Target, ribosome hibernation promoting factor: MQIEVHGQNIEVTDALRSYVEEKMTRLGRHGTRGELRVQLRVDKPDHRAEGNLKLPGGDYHADASAQTMYAAIDLLVDKLDRLLIKHKEKLTDHRRGDNPTRDGTFG

Starting nanobody binder: QVQLQESGGGLVQAGGSLRLSCAASGYTFSNYVEAWYRQAPGKEREFVAAILPTGHPIYADSVKGRFTISRDNAKNTVYLQMNSLKPEDTAVYYCAAEDEDGPGEYLYWGQGTQVTVSS

Modelled complex:
């Protein structure tokens, strides 16, 4: 998982970058290669973390807000984790009603 | 008025241990990330460890398995237990806190404490 972290109206400190990288590294436990772009902003009193996840077979977006940037990142990683699980299930567990193939001859 | 006061630095032989403490005031400690940085002579300040409000620790690769960061929210204090110290751990160690209003702009620093590891 390749991770980029950008601040829109803040500077990304070493502690903040290390936290994002460590939290988002957990997403790699699903074995999926991809790119994650994280954008961080402060709109007082809210801290907002936005993630764009580019995977083979799909692109996903999530955002979260909280009273601290680290709390916002926690919420974001939870949302991205759920999206990644759903992405993997969609790629590996095709059912006729969900995403049938054109040879739709499965019994 | 944020204050961070480090203590526990000193001279120790290689393989030894030290525990650093950082007492904090002037902000809601339980909502902030507490961190340790260090700066060796002629080098840039580098990240050592951080601990989140949730208690989740983060370590630089160079200290994993040897250093343990912890926090006591009741005492507004963050600790760095340093074991198996090496001469390359010699540095001034700084306590830092990241303000909820914006990392970087609101990063608070202590005065630093010297750790010297002799061989």
């Amino acid at each position: 998982m390749q991770i980029e972290v950008h601040g829109q109206n803040i500077e990304v400190t070493d502690a903040l970058r290390s936290y994002v990288e460590e939290k988002m590294t957990r997403l790699g436990r699903h074995g999926t290669r991809g790119e994650l772009r994280v954008q961080l902003r402060v709109d007082k009193p809210d801290h907002r973390a936005e993630g764009n996840l580019k995977l083979p077979g799909g692109d996903y977006h999530a955002d979260a807000s909280a009273q601290t940037m680290y709390a916002a990142i926690d919420l974001l990683v939870d949302k991205l984790d759920r999206l990644l699980i759903k992405h993997k299930e969609k790629l590996t567990d095709h059912r006729r009603g969900d995403n049938p193939t054109r040879d739709g001859t499965f019994g | 008025q944020v204050q961070l006061q480090e203590s526990g630095g000193g001279l120790v032989q290689a393989g030894g241990s030290l525990r650093l403490s950082c007492a904090a005031s002037g902000y809601t400690f339980s909502n902030y990330v507490e961190a340790w940085y260090r700066q060796a002579p002629g080098k840039e300040r580098e990240f050592v460890a951080a601990i989140l409000p949730t208690g989740h620790p983060i370590y630089a690769d160079s200290v994993k398995g040897r250093f343990t960061i912890s926090r006591d929210n009741a005492k507004n204090t963050v600790y760095l237990q340093m074991n198996s110290l090496k001469p390359e751990d010699t540095a001034v160690y700084y306590c830092a806190a990241e303000d909820e209003d914006g990392p970087g702009e609101y990063l608070y620093w202590g005065q630093g404490t010297q750790v010297t590891v002799s061989s």

The target site combines helical residues (Asp14, Ala15, Leu16, Ser18, Tyr19, Glu22, Lys23, Met69, Tyr70), strand residues (Val42, His47) and loop residues (Ile10, Glu11, Thr13, Lys44, Gln67, Thr68). Numbering runs sequentially along each chain, without an antibody scheme. Every structure and binding verdict here comes from computation rather than experiment. Each round modifies the template, the best design so far.

H56M replaces a CDR2 histidine whose partners are unknown, because the starting binder cannot be placed reliably on the target. Is the variant better, worse or tied?

Prediction: Worse. Methionine leaves the placement uncertain, so no contact explains the decline.

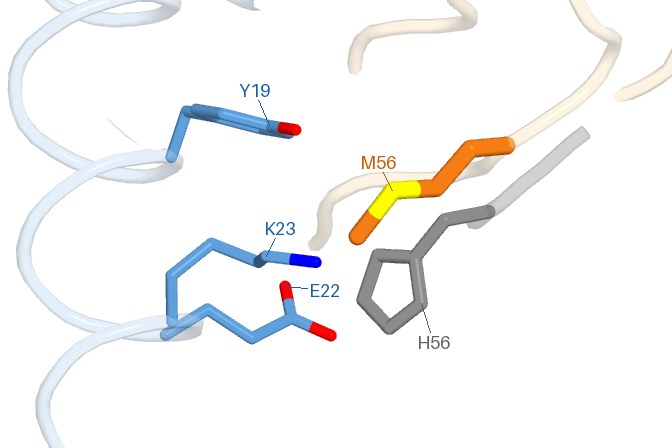
H56M with target Tyr19, Glu22 and Lys23; close-ups show the old side chain gray, the new one orange and target residues blue. Here and below, any dashes link polar atoms that lie close in one sampled model; some don't hold up in repeat predictions, and the text doesn't count them.

P103L exchanges a CDR3 proline, also without known partners, for leucine. Does this weaken binding?

Prediction: No, modelled binding is about unchanged. Removing proline's backbone constraint does not settle the binding mode, and the template stays.

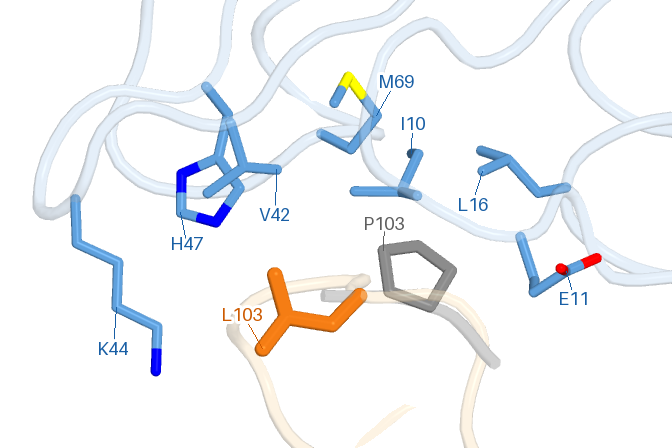
P103L with target residues including Val42, Lys44 and His47.

I58Y puts a large aromatic ring in CDR2, where isoleucine has no established contacts. Is affinity expected to increase?

Prediction: No, a decrease is expected. The complex remains too uncertain to show why.

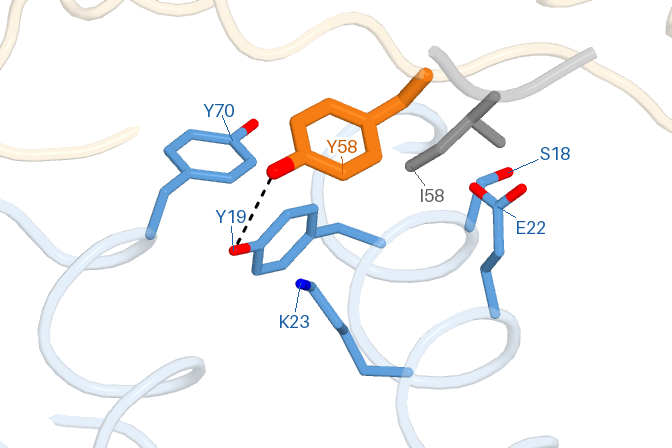
I58Y with target residues including Ser18, Tyr19 and Glu22.

D101W trades a CDR3 aspartate, its partners likewise unresolved, for tryptophan. How well does this variant bind?

Prediction: Probably about as well as before. No dependable placement emerges, and aspartate stays.

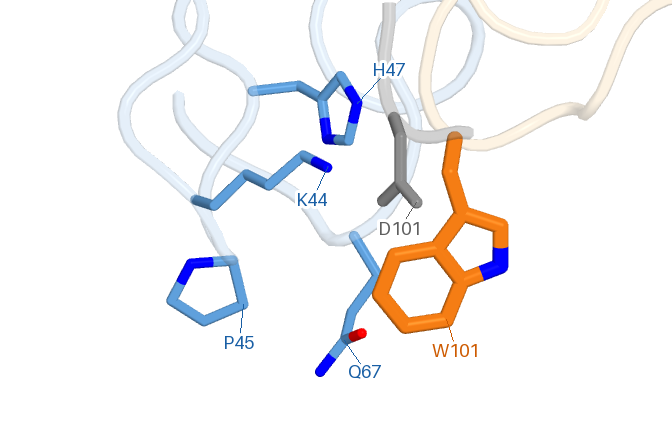
D101W with target Lys44, Pro45, His47 and Gln67.

I58L swaps the still unplaced CDR2 isoleucine for its isomer. Better, worse or a tie?

Prediction: Far better, and this becomes the template. The binder now has a defined position, with its Leu58 against target Ala15, Ser18 and Tyr19. Leucine branches farther from the backbone than isoleucine and is smaller than tyrosine, which may let it fit this helix better than either.

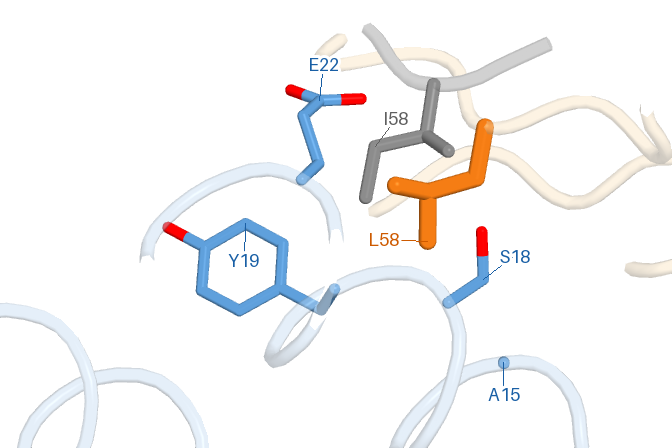
I58L with target Ala15, Ser18, Tyr19 and Glu22.

E98D and G104K arrive together in CDR3. Binder Glu98 rests against target Thr13 and hydrogen-bonds to it and Tyr70, while binder Gly104 only grazes target Glu11 and Thr13. Does the pair weaken binding?

Prediction: Yes, predicted binding is far weaker, and the defined placement is lost. Aspartate may be too short for those hydrogen bonds, or lysine may crowd the loop; their effects cannot be separated.

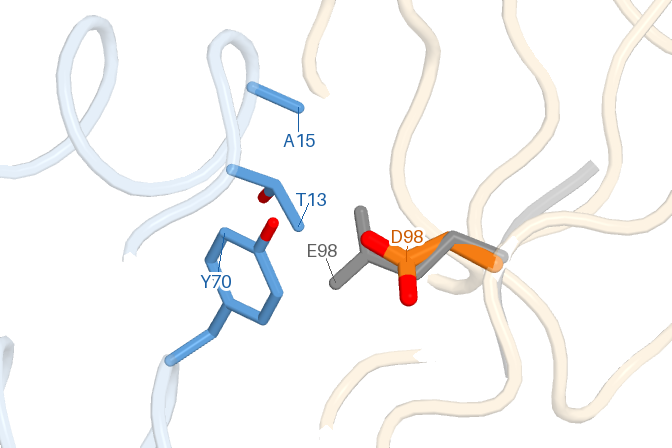
E98D with target Thr13, Ala15 and Tyr70.

H56F in CDR2 comes with D101Y in CDR3. Binder His56 lies against target Tyr19 and hydrogen-bonds to Glu22, while binder Asp101 has a backbone hydrogen bond with target His47. Should affinity rise?

Prediction: Yes, an increase is expected, and both replacements enter the template. Binder Phe56 contacts target Tyr19, Glu22 and Lys23, and binder Tyr101 meets target Gln67 and Thr68. Binder Glu100 also gains contact with target Tyr70. The rings plausibly bury more surface, although neither replacement can be credited alone.

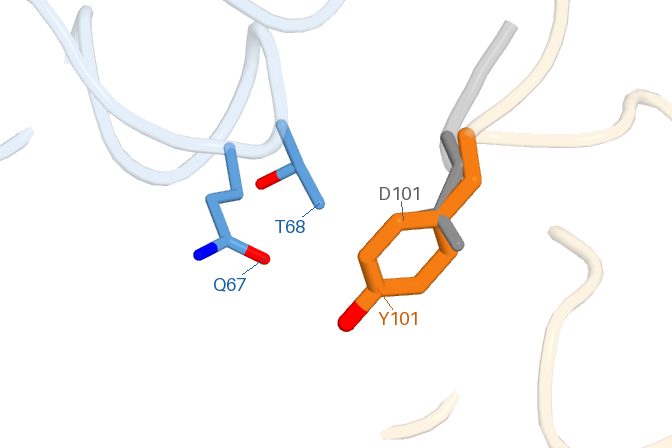
D101Y with target Gln67 and Thr68.

L52H replaces a CDR2 leucine that nestles against target Tyr19 and Tyr70. How well does the binder hold afterward?

Prediction: Probably far less well, and it can no longer be positioned reliably. A flat, polar histidine likely suits these aromatic neighbours less than an aliphatic side chain does.

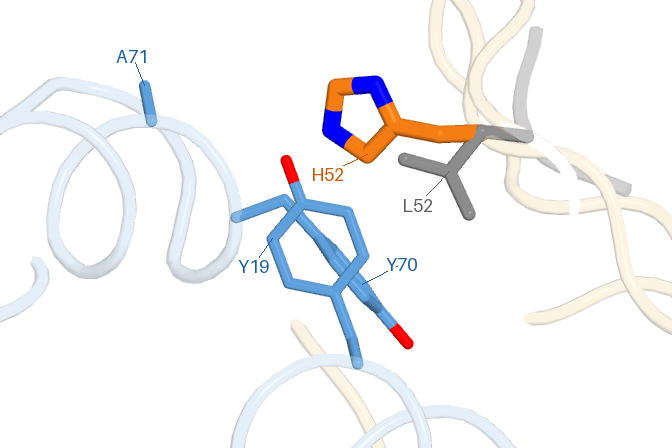
L52H with target Tyr19, Tyr70 and Ala71.

E98Y replaces the CDR3 glutamate that hydrogen-bonds to target Thr13 and Tyr70. Which label fits: better, worse or tie?

Prediction: Worse, by a wide margin. Tyrosine merely brushes target Thr13, Ala15, Leu16 and Tyr70. The hydrogen bonds disappear, and such light contact apparently cannot compensate.

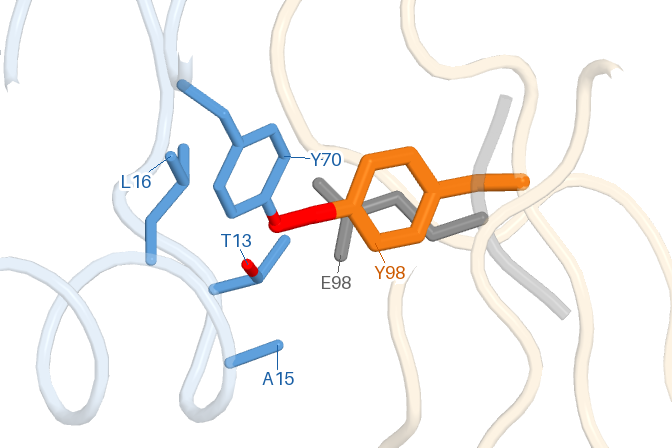
E98Y with target Thr13, Ala15, Leu16 and Tyr70.

L52I moves the branch point of the CDR2 side chain lying against target Tyr19 and Tyr70. Is the binder weaker for it?

Prediction: No, computed binding is about the same, and the template keeps leucine. Isoleucine reaches both tyrosines too. Together with the histidine result, this suggests that nonpolar character matters more here than exact branching.

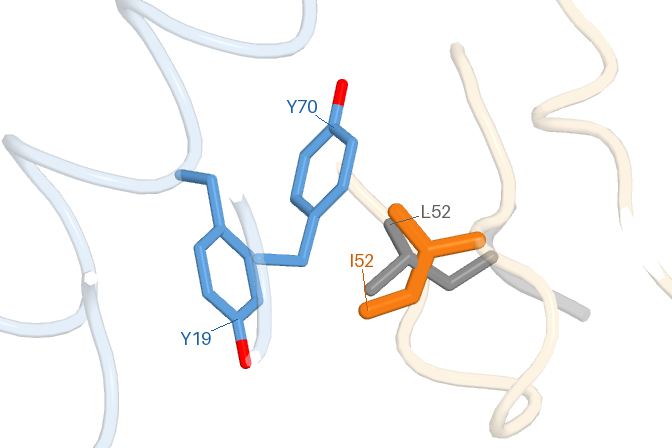
L52I with target Tyr19 and Tyr70.

E98T puts a small, neutral hydroxyl residue where the CDR3 glutamate bridges target Thr13 and Tyr70. Is higher affinity expected?

Prediction: No, a large decrease is expected, and the binding mode becomes uncertain. Threonine can form hydrogen bonds but probably lacks the reach. Every variant at this position is consistent with a need for glutamate's length and carboxylate together.

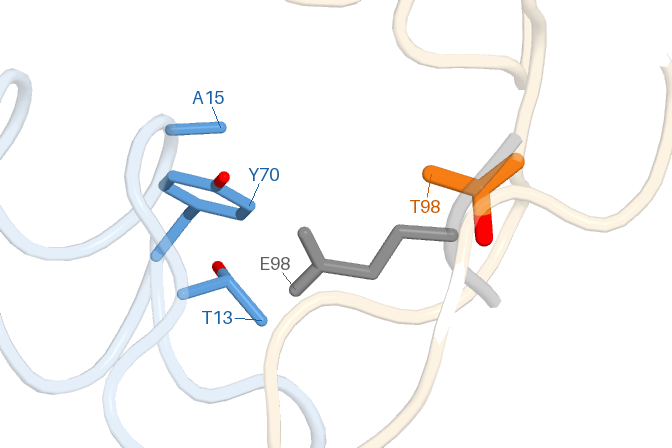
E98T with target Thr13, Ala15 and Tyr70.

E100Q neutralizes another CDR3 glutamate, which leans on target Thr68 and Tyr70. How well does the resulting design bind?

Prediction: Probably better than before, and it becomes the template. Glutamine touches the same residues, so contacts alone do not explain the gain. A neutral amide may cost less to shield from water than a charge without a partner.

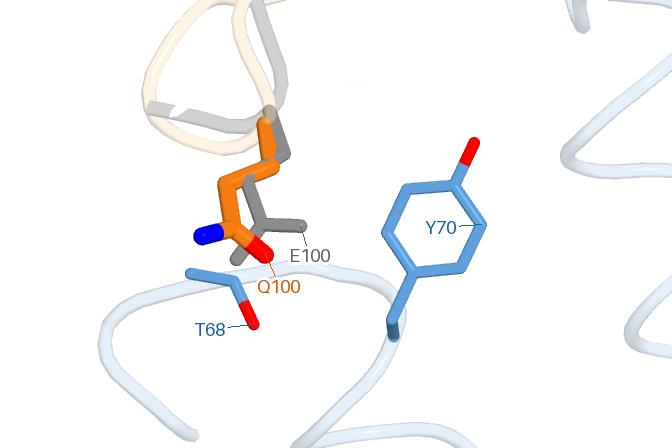
E100Q with target Thr68 and Tyr70.

G102Y adds a ring in CDR3, where glycine makes only glancing contact with target His47. Does it rank better, worse or level?

Prediction: Better, and it is carried forward. Binder Tyr102 lies against target Lys44. Elsewhere, binder Lys64 gains a salt bridge with target Glu22, binder Pro103 meets target Val42, and binder Tyr106 hydrogen-bonds to the backbone of target Ala15. The benefit may come from both the added surface and a wider settling of the interface.

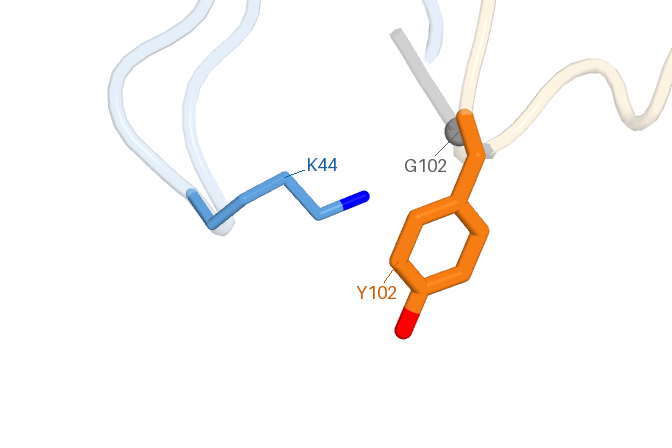
G102Y with target Lys44.

L58I restores the original CDR2 residue, where leucine now contacts target Ala15, Ser18, Tyr19 and Glu22. Does this make a weaker binder?

Prediction: Yes, it is modelled as far weaker, so leucine stays. Isoleucine retains only target Ser18 and Tyr19, and binder Tyr106 loses its hydrogen bond to target Ala15. Side-chain shape seems to remain decisive here, even with the other gains in place.

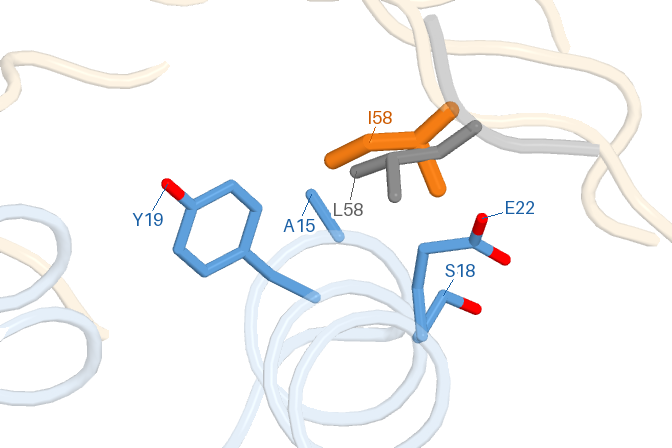
L58I with target Ala15, Ser18, Tyr19 and Glu22.

E34M removes a CDR1 charge that has no lasting contact with the target. Is affinity expected to improve?

Prediction: No, essentially no change is expected. Methionine finds no regular partner either, likely because the position lies outside the interface. Glutamate stays.

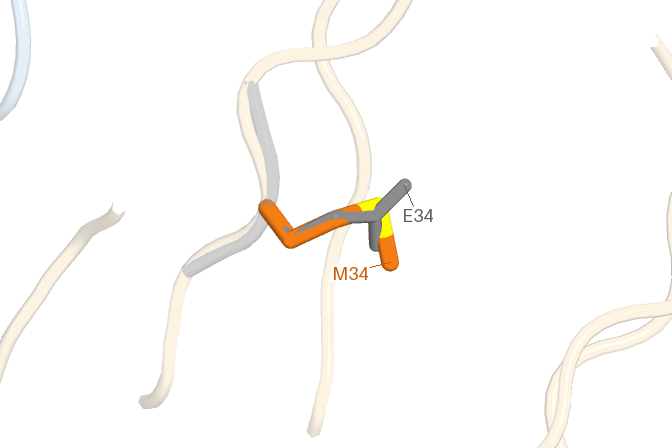
E34M, with no target residue near enough to draw.

N31D adds a charge in CDR1, where asparagine does not consistently touch the target. How well does this version bind?

Prediction: Probably about as well as before, and the template is unchanged. Aspartate also stays unengaged, which presumably makes its charge unimportant.

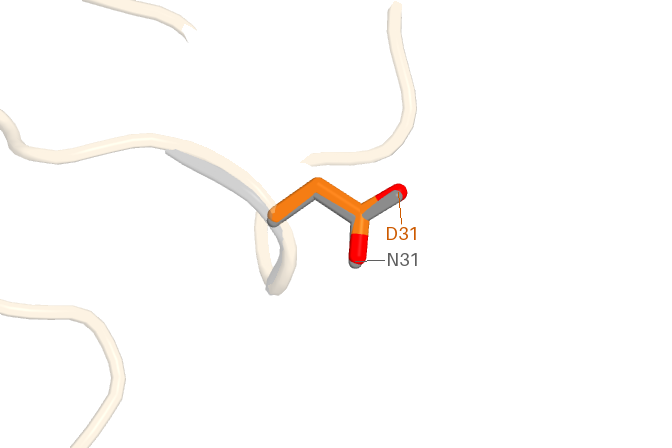
N31D, with no target residue close enough to show.

The best design carries H56F, I58L, E100Q, D101Y and G102Y, and is predicted to bind far better than the start: QVQLQESGGGLVQAGGSLRLSCAASGYTFSNYVEAWYRQAPGKEREFVAAILPTGFPLYADSVKGRFTISRDNAKNTVYLQMNSLKPEDTAVYYCAAEDQYYPGEYLYWGQGTQVTVSS

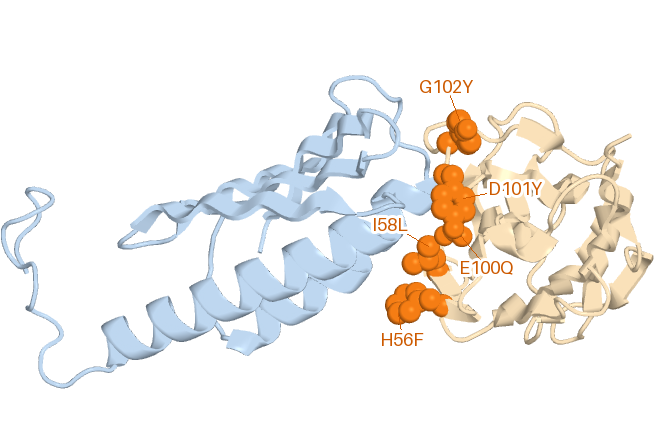
The final complex, with the target pale blue, the binder pale orange and side chains that differ from the start as orange spheres.

The predictions favor a nonpolar CDR2 against the target helix bearing Tyr19: leucine specifically at binder position 58, leucine or isoleucine at 52, and phenylalanine at 56, tested only alongside Tyr101. In the binder's framework, Tyr37 and Phe47 add contact with target Asp14, and binder Lys64 pairs with target Glu22.

In CDR3, they favor binder Glu98 hydrogen-bonding to target Thr13 and Tyr70, neutral glutamine at 100, and tyrosines at 101 and 102 covering target Gln67, Thr68 and Lys44. They disfavor isoleucine or tyrosine at binder position 58, histidine at 52, and shorter or aromatic substitutes for Glu98, while the replacements tried at 31 and 34 offer no predicted gain.